# Fitting a minibinder to a sigma factor domain

The surface in question is mostly helical, mixing leucine, valine and alanine with many charged side chains. It belongs to an RNA polymerase sigma factor 70 region 4 type 2 domain-containing protein from Alphaproteobacteria.

Target: MSSNLTILNKAFTAERNALSRLFQKVNRTMAADDLLQMLWLRIQRVGDNPPIHNGKAYLYRLASNLAVDQGRAEARMERLQAEARSILYGDESTPDVEQAFLAREELERVMAAAERLPEPTRTVFWLNRMKDVPLRDVAVMLGVSRTTVEKHIRRAITLLGDARNSHDCSRHG

Starting 72-residue minibinder: SDEELKKAKEELIEIVREAFKYAALFGGKLTEEQLQKFKDKFEETAKEAREKFPGNEDLENLIFFLENMLDN

Folding the sequences together gives this model.
Amino acid sequence: MSSNLTILNKAFTAERNALSRLFQKVNRTMAADDLLQMLWLRIQRVGDNPPIHNGKAYLYRLASNLAVDQGRAEARMERLQAEARSILYGDESTPDVEQAFLAREELERVMAAAERLPEPTRTVFWLNRMKDVPLRDVAVMLGVSRTTVEKHIRRAITLLGDARNSHDCSRHG
Amino acid sequence: SDEELKKAKEELIEIVREAFKYAALFGGKLTEEQLQKFKDKFEETAKEAREKFPGNEDLENLIFFLENMLDN
């Protein structure tokens, strides 16, 4: 029997509707009810030490930690989508409707491949394509030749392009 | 007004979303300087919102929630 658990369960019951509204406002990819269920599960694992003095504040901190995890995942996906679009369509910022449909499926494959890029290719790719660091500066930062950096960029583009085109192979076999 | 309150809340949320978008460019972490810039912008915006809507519980809960997100 946990006195912290009693404090937090009481706070959760009192704050459920307010937390639902907050989750709806700050997270876009997961339903507020799912986040509330995850929060309740985290509450059940809170130990008795140290004692909790302000149940509402502690509860909101747990809830905000959940929202951080989801917000980081959302931001990572948006960034990868933007970079995959740049690879697929160059630096065009407004593809037509037909390109938008193809980009959606291809973006999913490219995003998965980008997460699996091997080091140091992933680091080079992130610095140059995501943070706009010039190739010569990436070379200086990593202590390698510019030719080595260029090889890693070409490899990243090749791996992401292969992932774009491998949908049928992946699903079939 | 209700529309002005909605805009104030959305402005605060957008600052935090921009921080997460910016962090994604650096492997999920902000430098101390970068984070402080977002915190400073958030504090200024929150101060303005509190002055316009003093004692608004929903606004205060939102600000507390978002501050904790920036601290992580």

Every structure and outcome here is a model's prediction, untested by experiment. Each design edits the incumbent, the best binder so far. The first incumbent is the starting sequence, which cannot be placed reliably on the target.

## Binder helices 1 and 3

Design 1. If we introduce F20E, N61E and L62V, does predicted binding go down?

Result: Yes, it drops. The edits add acids to helices 1 and 3 and shorten a leucine, but neither binder docks convincingly, so contacts cannot explain the loss.

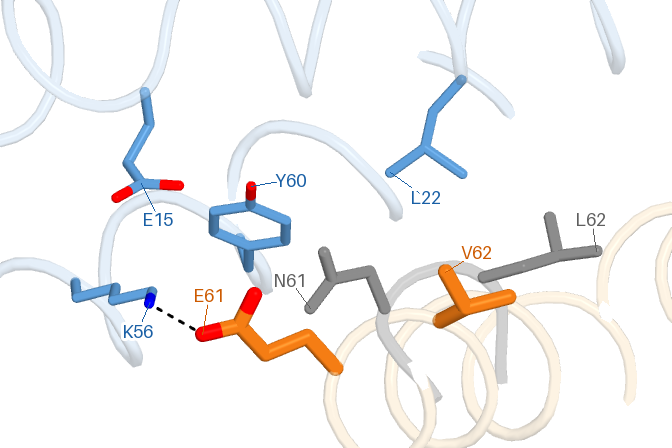
N61E and L62V near target L22 and Y60, with old side chains gray, new ones orange and target residues blue. The close-ups each come from a single predicted structure, whose polar contacts are dashed; the description keeps to bonds found in a majority of the models.

Design 2. Is K9Q likely to gain or lose affinity?

Result: It likely gains, and becomes the incumbent. The binder now has a defined placement, with Q9 on helix 1 grazing target K25. Removing a positive charge beside that lysine may relieve repulsion.

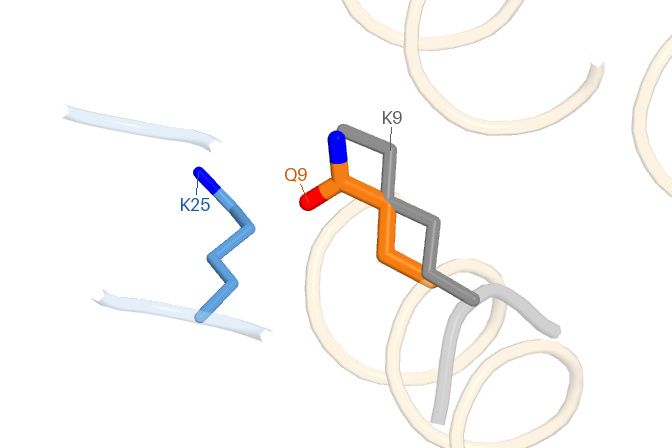
K9Q beside target K25.

Design 3. Do K21H, A24K and G28L improve predicted binding, or are they a liability?

Result: They are a large liability. In the incumbent, K21 skims target A75 and E78, A24 rests against target A75, and loop residue G28 brushes target R72. Reliable docking disappears, perhaps because lysine and leucine crowd these close approaches.

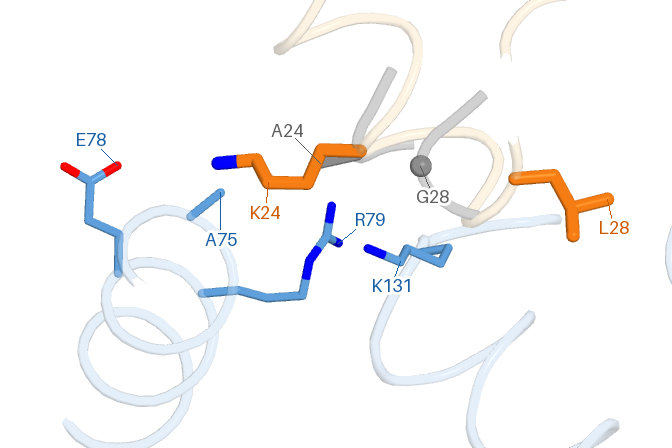
A24K and G28L near target A75, E78 and R79.

## The binder's C-terminus and helical contacts

Design 4. Do R17K, K21L and N72R weaken or strengthen the modelled association?

Result: They weaken it. Binder R17 hydrogen-bonds to the backbone of target K25 and V26, and terminal N72 to target N65. Lysine may not reproduce arginine's bonds, though the variant's placement is too uncertain to tell.

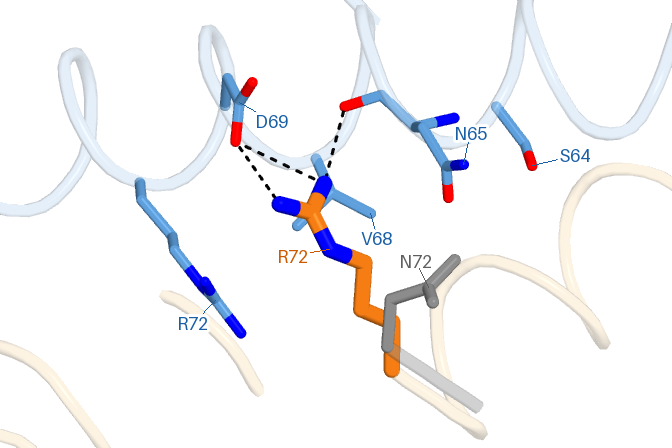
N72R near target N65, V68 and D69.

Design 5. With F20Q, G27T and M69Y, does computed binding drop?

Result: Yes, steeply, and no dependable placement remains. The incumbent's F20 lies against target V68, G71 and R72, while its M69 nestles among target V26, S64, A67 and V68. A rigid tyrosine may fit poorly where methionine can bend.

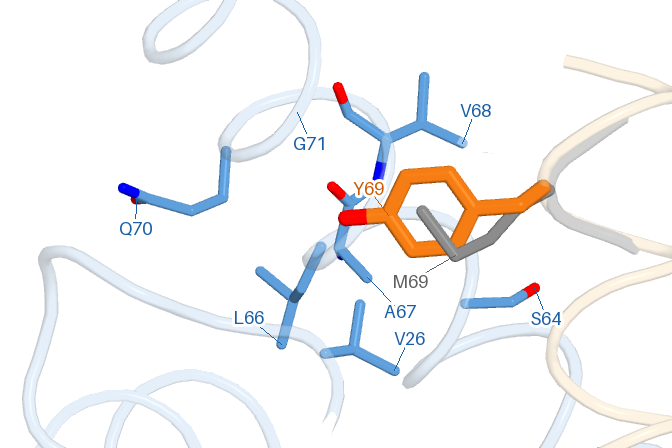
M69Y overlaid on the earlier pose, near target V26, A67 and V68.

Design 6. Imagine a binder differing from the incumbent only by Q9I, R17K and N72R. How would its affinity compare?

Result: Much lower affinity is predicted. The binder no longer settles on the target. As in design 4, both R17 and N72 are replaced, so lost hydrogen bonds are a plausible cause.

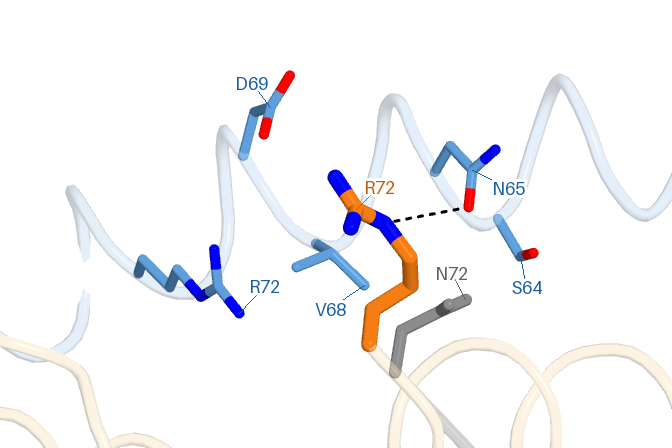
N72R with target N65, D69 and R72.

Design 7. If we introduce F20Q, A24V and N72Y, does predicted binding go down?

Result: No, it goes up, and all three edits carry forward. Binder V24 reaches target R72 and R76 as well as A75, suggesting that valine fills spare room. Binder Y72 lies along target N65 and V68 and hydrogen-bonds to D69 instead of N65. Of the old phenylalanine's contacts, Q20 keeps only target G71.

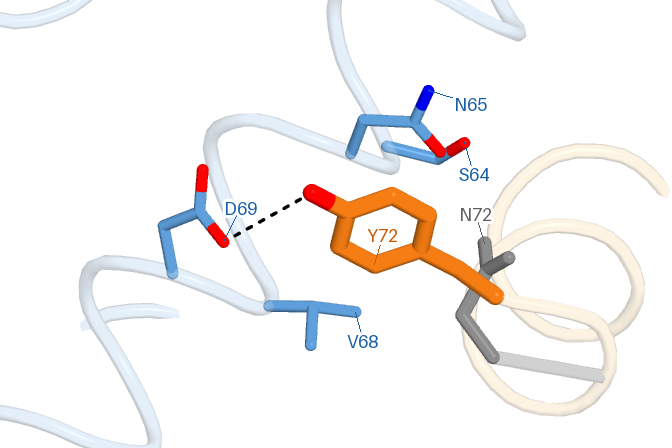
N72Y beside target N65, V68 and D69.

Design 8. Is a variant with L25Y, N61I and Y72Q likely to gain or lose affinity?

Result: It likely loses. Binder Y25 gives up leucine's contact with target R79, and Q72 bonds to target N65 instead of D69. Binder I61 sits more firmly against target L22 and Y60 than asparagine does, apparently without compensating.

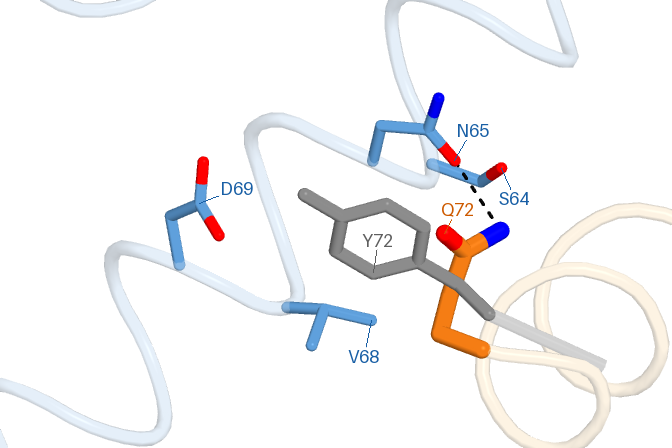
Y72Q near target N65 and D69.

## The hydrophobic patch and the helices around it

Design 9. Do V24K, L62V and M69Y improve predicted binding, or are they a liability?

Result: They are a severe liability. The binder shifts, and K24 loses valine's hold on target R72, A75 and R76. Binder Y69 hydrogen-bonds to target N27 but leaves S64 and A67, while V62 still meets target L22. A new salt bridge from binder E10 to target K25 does not rescue the design.

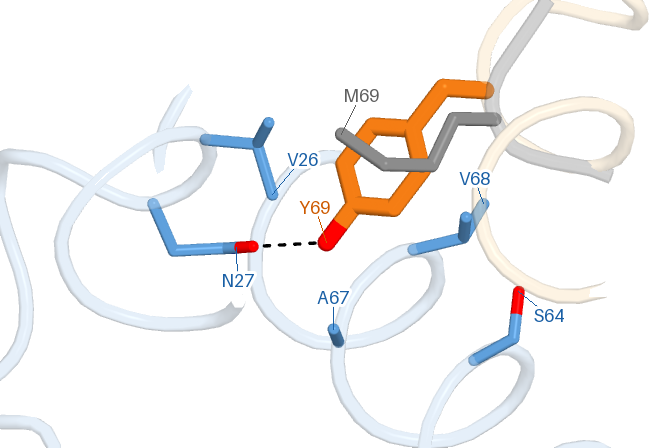
M69Y near target V26, N27 and V68, with the old binder overlaid on the new pose.

Design 10. Do Q9I, M69F and Y72R weaken or strengthen the modelled association?

Result: They greatly weaken it, leaving no trustworthy placement. Another ring replacing M69 suggests that the space by target V26 and A67 suits aromatics poorly, though the accompanying edits may contribute.

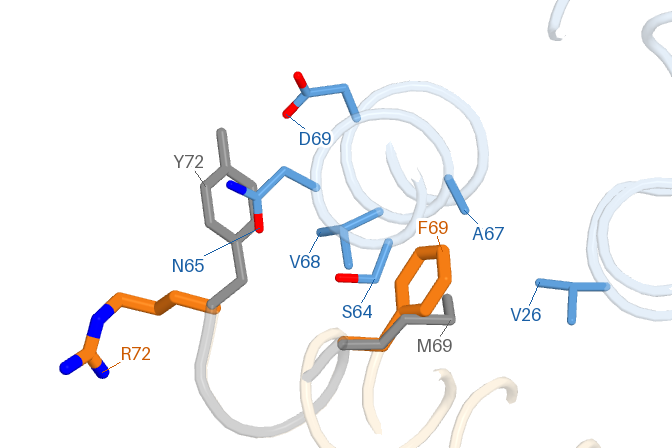
M69F and Y72R overlaid on the earlier pose, near target V26, V68 and D69.

Design 11. With F42L, does computed binding drop?

Result: No, it holds about steady, and the incumbent stays. Neither side chain at this helix 2 position makes lasting contact with the target.

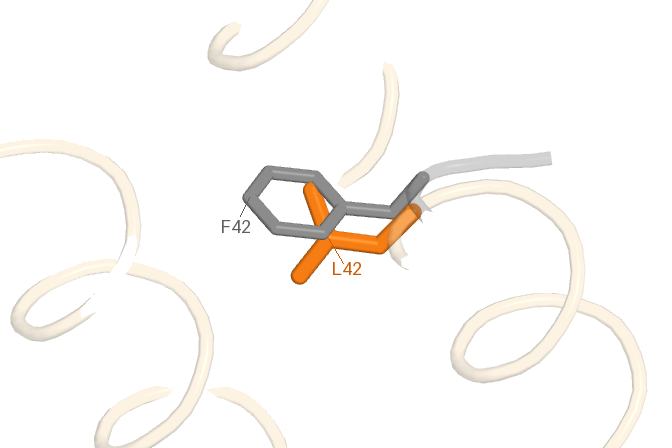
F42L, with no target residue close enough to draw.

Design 12. Imagine changing the incumbent only by I13E, F65V and M69V. How would its affinity compare?

Result: Far lower affinity is expected. Binder F65 sits among target L22, F23, V26, A63, S64 and A67, with M69 alongside. Two short valines probably leave this patch underfilled, and glutamate replaces I13's nonpolar surface against target K25. The variant cannot be docked with confidence.

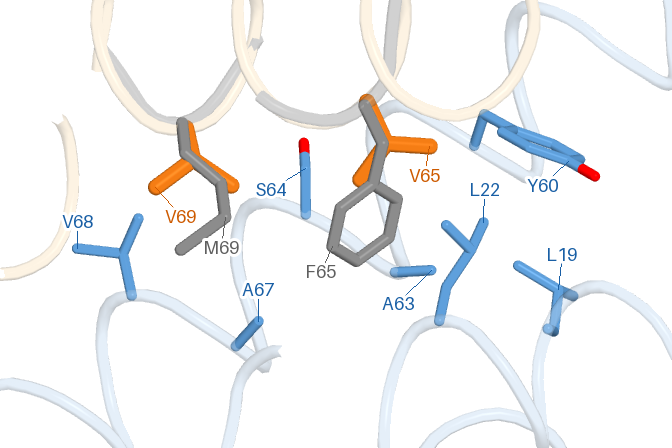
F65V and M69V overlaid on the earlier pose, near target L22, A63 and A67.

Design 13. If we introduce E44K, does predicted binding go down?

Result: No, it is roughly unchanged, and the edit is not kept. This helix 2 position has no persistent target contact with either charge.

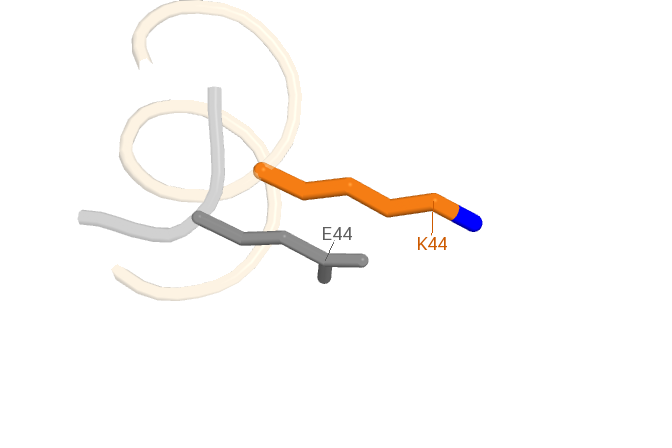
E44K, with no target residue near enough to show.

## The polar borders of the site

Design 14. Is Q20F likely to gain or lose affinity?

Result: It likely loses a great deal. The restored phenylalanine touches target V68 as well as G71, but binder V24 loses target R72, and binder L25 loses target R79. The ring may keep the end of helix 1 from seating. This lone edit shows that Q20 matters in the incumbent, and that a local gain in contact can cost more elsewhere.

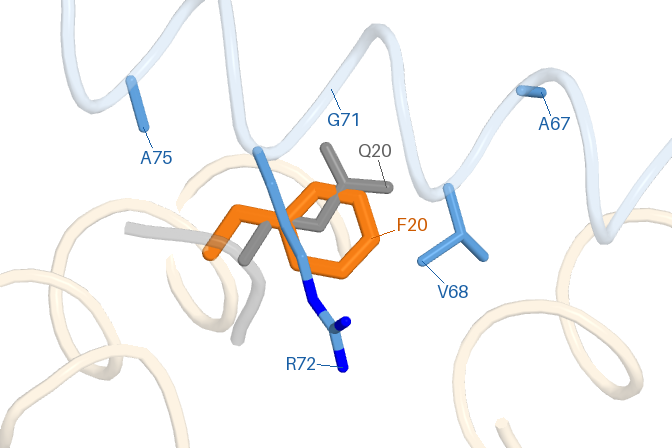
Q20F near target V68, G71 and R72.

Design 15. Do N61E, N68G and Y72R improve predicted binding, or are they a liability?

Result: They improve it, giving a new incumbent. Binder E61 forms a salt bridge with target R21 that asparagine cannot make, and binder R72 replaces tyrosine's hydrogen bond to target D69 with another salt bridge. Binder G68, like N68, makes only glancing contact. Charge pairing plausibly helps, yet N61E and Y72R each appear in earlier losing designs, so context matters.

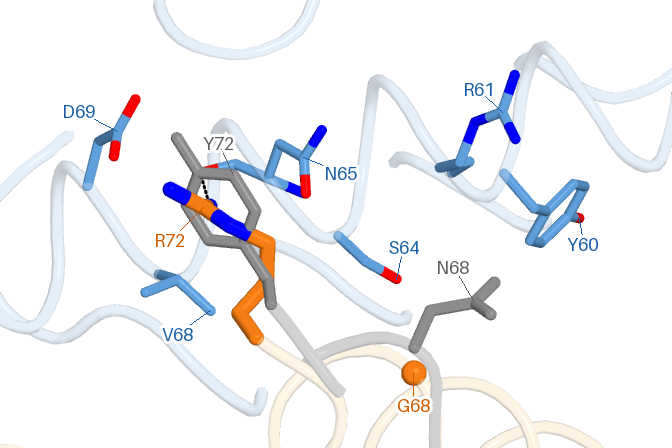
Y72R and N68G near target S64, N65 and D69.

Design 16. Does F26D weaken or strengthen the modelled association?

Result: It does neither, and the incumbent stands. Binder F26 only brushes target K131, so little seems to be lost when aspartate gives up that contact.

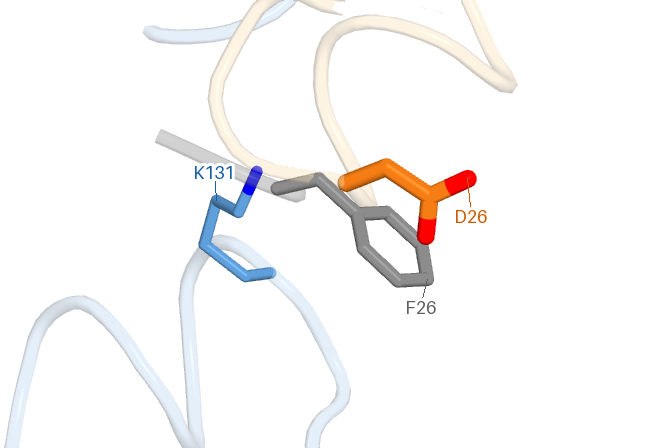
F26D near target K131.

Design 17. With L25E, K41Q and R72Y, does computed binding drop?

Result: No, it climbs, and this design becomes the incumbent. Binder L25, which by now rests on target K131, becomes a glutamate grazing target R79, where a negative charge may be welcome. Binder Y72 trades the salt bridge with target D69 for a hydrogen bond, and position 41 stays off the interface. These contacts do not clearly explain the gain.

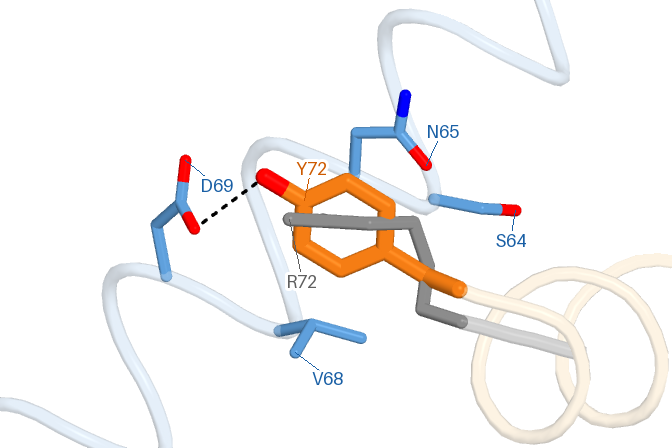
R72Y beside target N65, V68 and D69.

Design 18. Imagine the incumbent with just V24R, L62Y and L66Q. How would its affinity compare?

Result: Much lower affinity is predicted, and the placement becomes unreliable. Binder R24 would face target R72, R76 and R79, inviting repulsion, consistent with the losses involving lysine here. The other edits replace leucines that meet target L22 and skim target V26, and may share the blame.

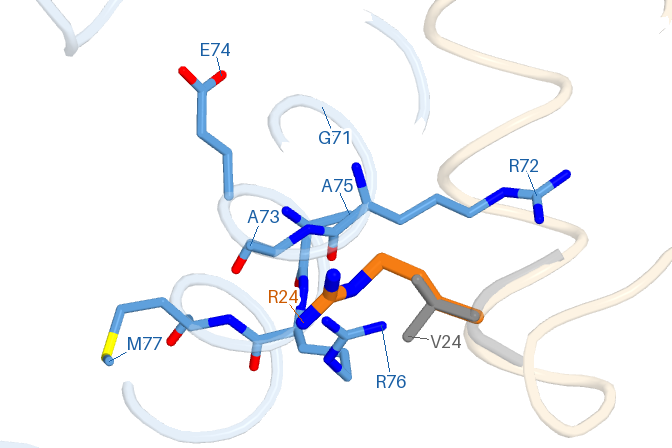
V24R overlaid on the earlier pose, near target R72, A75 and R76.

## The whole interface

Design 17 is the best overall, with a confidently modelled interface and far better predicted binding than the start. It carries K9Q, F20Q, A24V, L25E, K41Q, N61E, N68G and N72Y.

Final sequence: SDEELKKAQEELIEIVREAQKYAVEFGGKLTEEQLQKFKDQFEETAKEAREKFPGNEDLEELIFFLEGMLDY

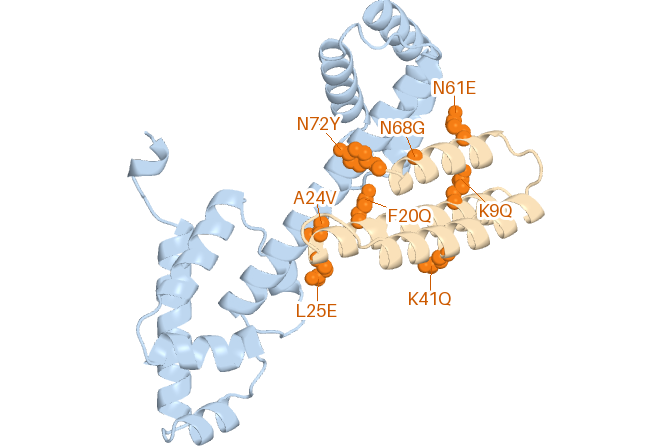
The final complex, with the target pale blue, the binder pale orange and side chains that differ from the start as orange spheres.

The predictions favor a hydrophobic face on binder helix 3. F65 and flexible M69 cover the patch around target L22, V26, A67 and V68, supported by L62 against target L22 and F64 against target Y60. At the borders they favor polar partners: binder E61 for target R21, and tyrosine or arginine at binder position 72 for target D69.

On helix 1, they favor glutamine over lysine at position 9 and over phenylalanine at position 20, the two preferences isolated by single edits. Compact V24 suits the surface around target A75, while retained I13 and R17 meet target K25, V26 and R28.

Judging from combined edits, the changes to avoid are long positive side chains at binder position 24, aromatic rings at 69, and shrinking 65 and 69 together. The single edits at binder positions 26, 42 and 44 make little predicted difference.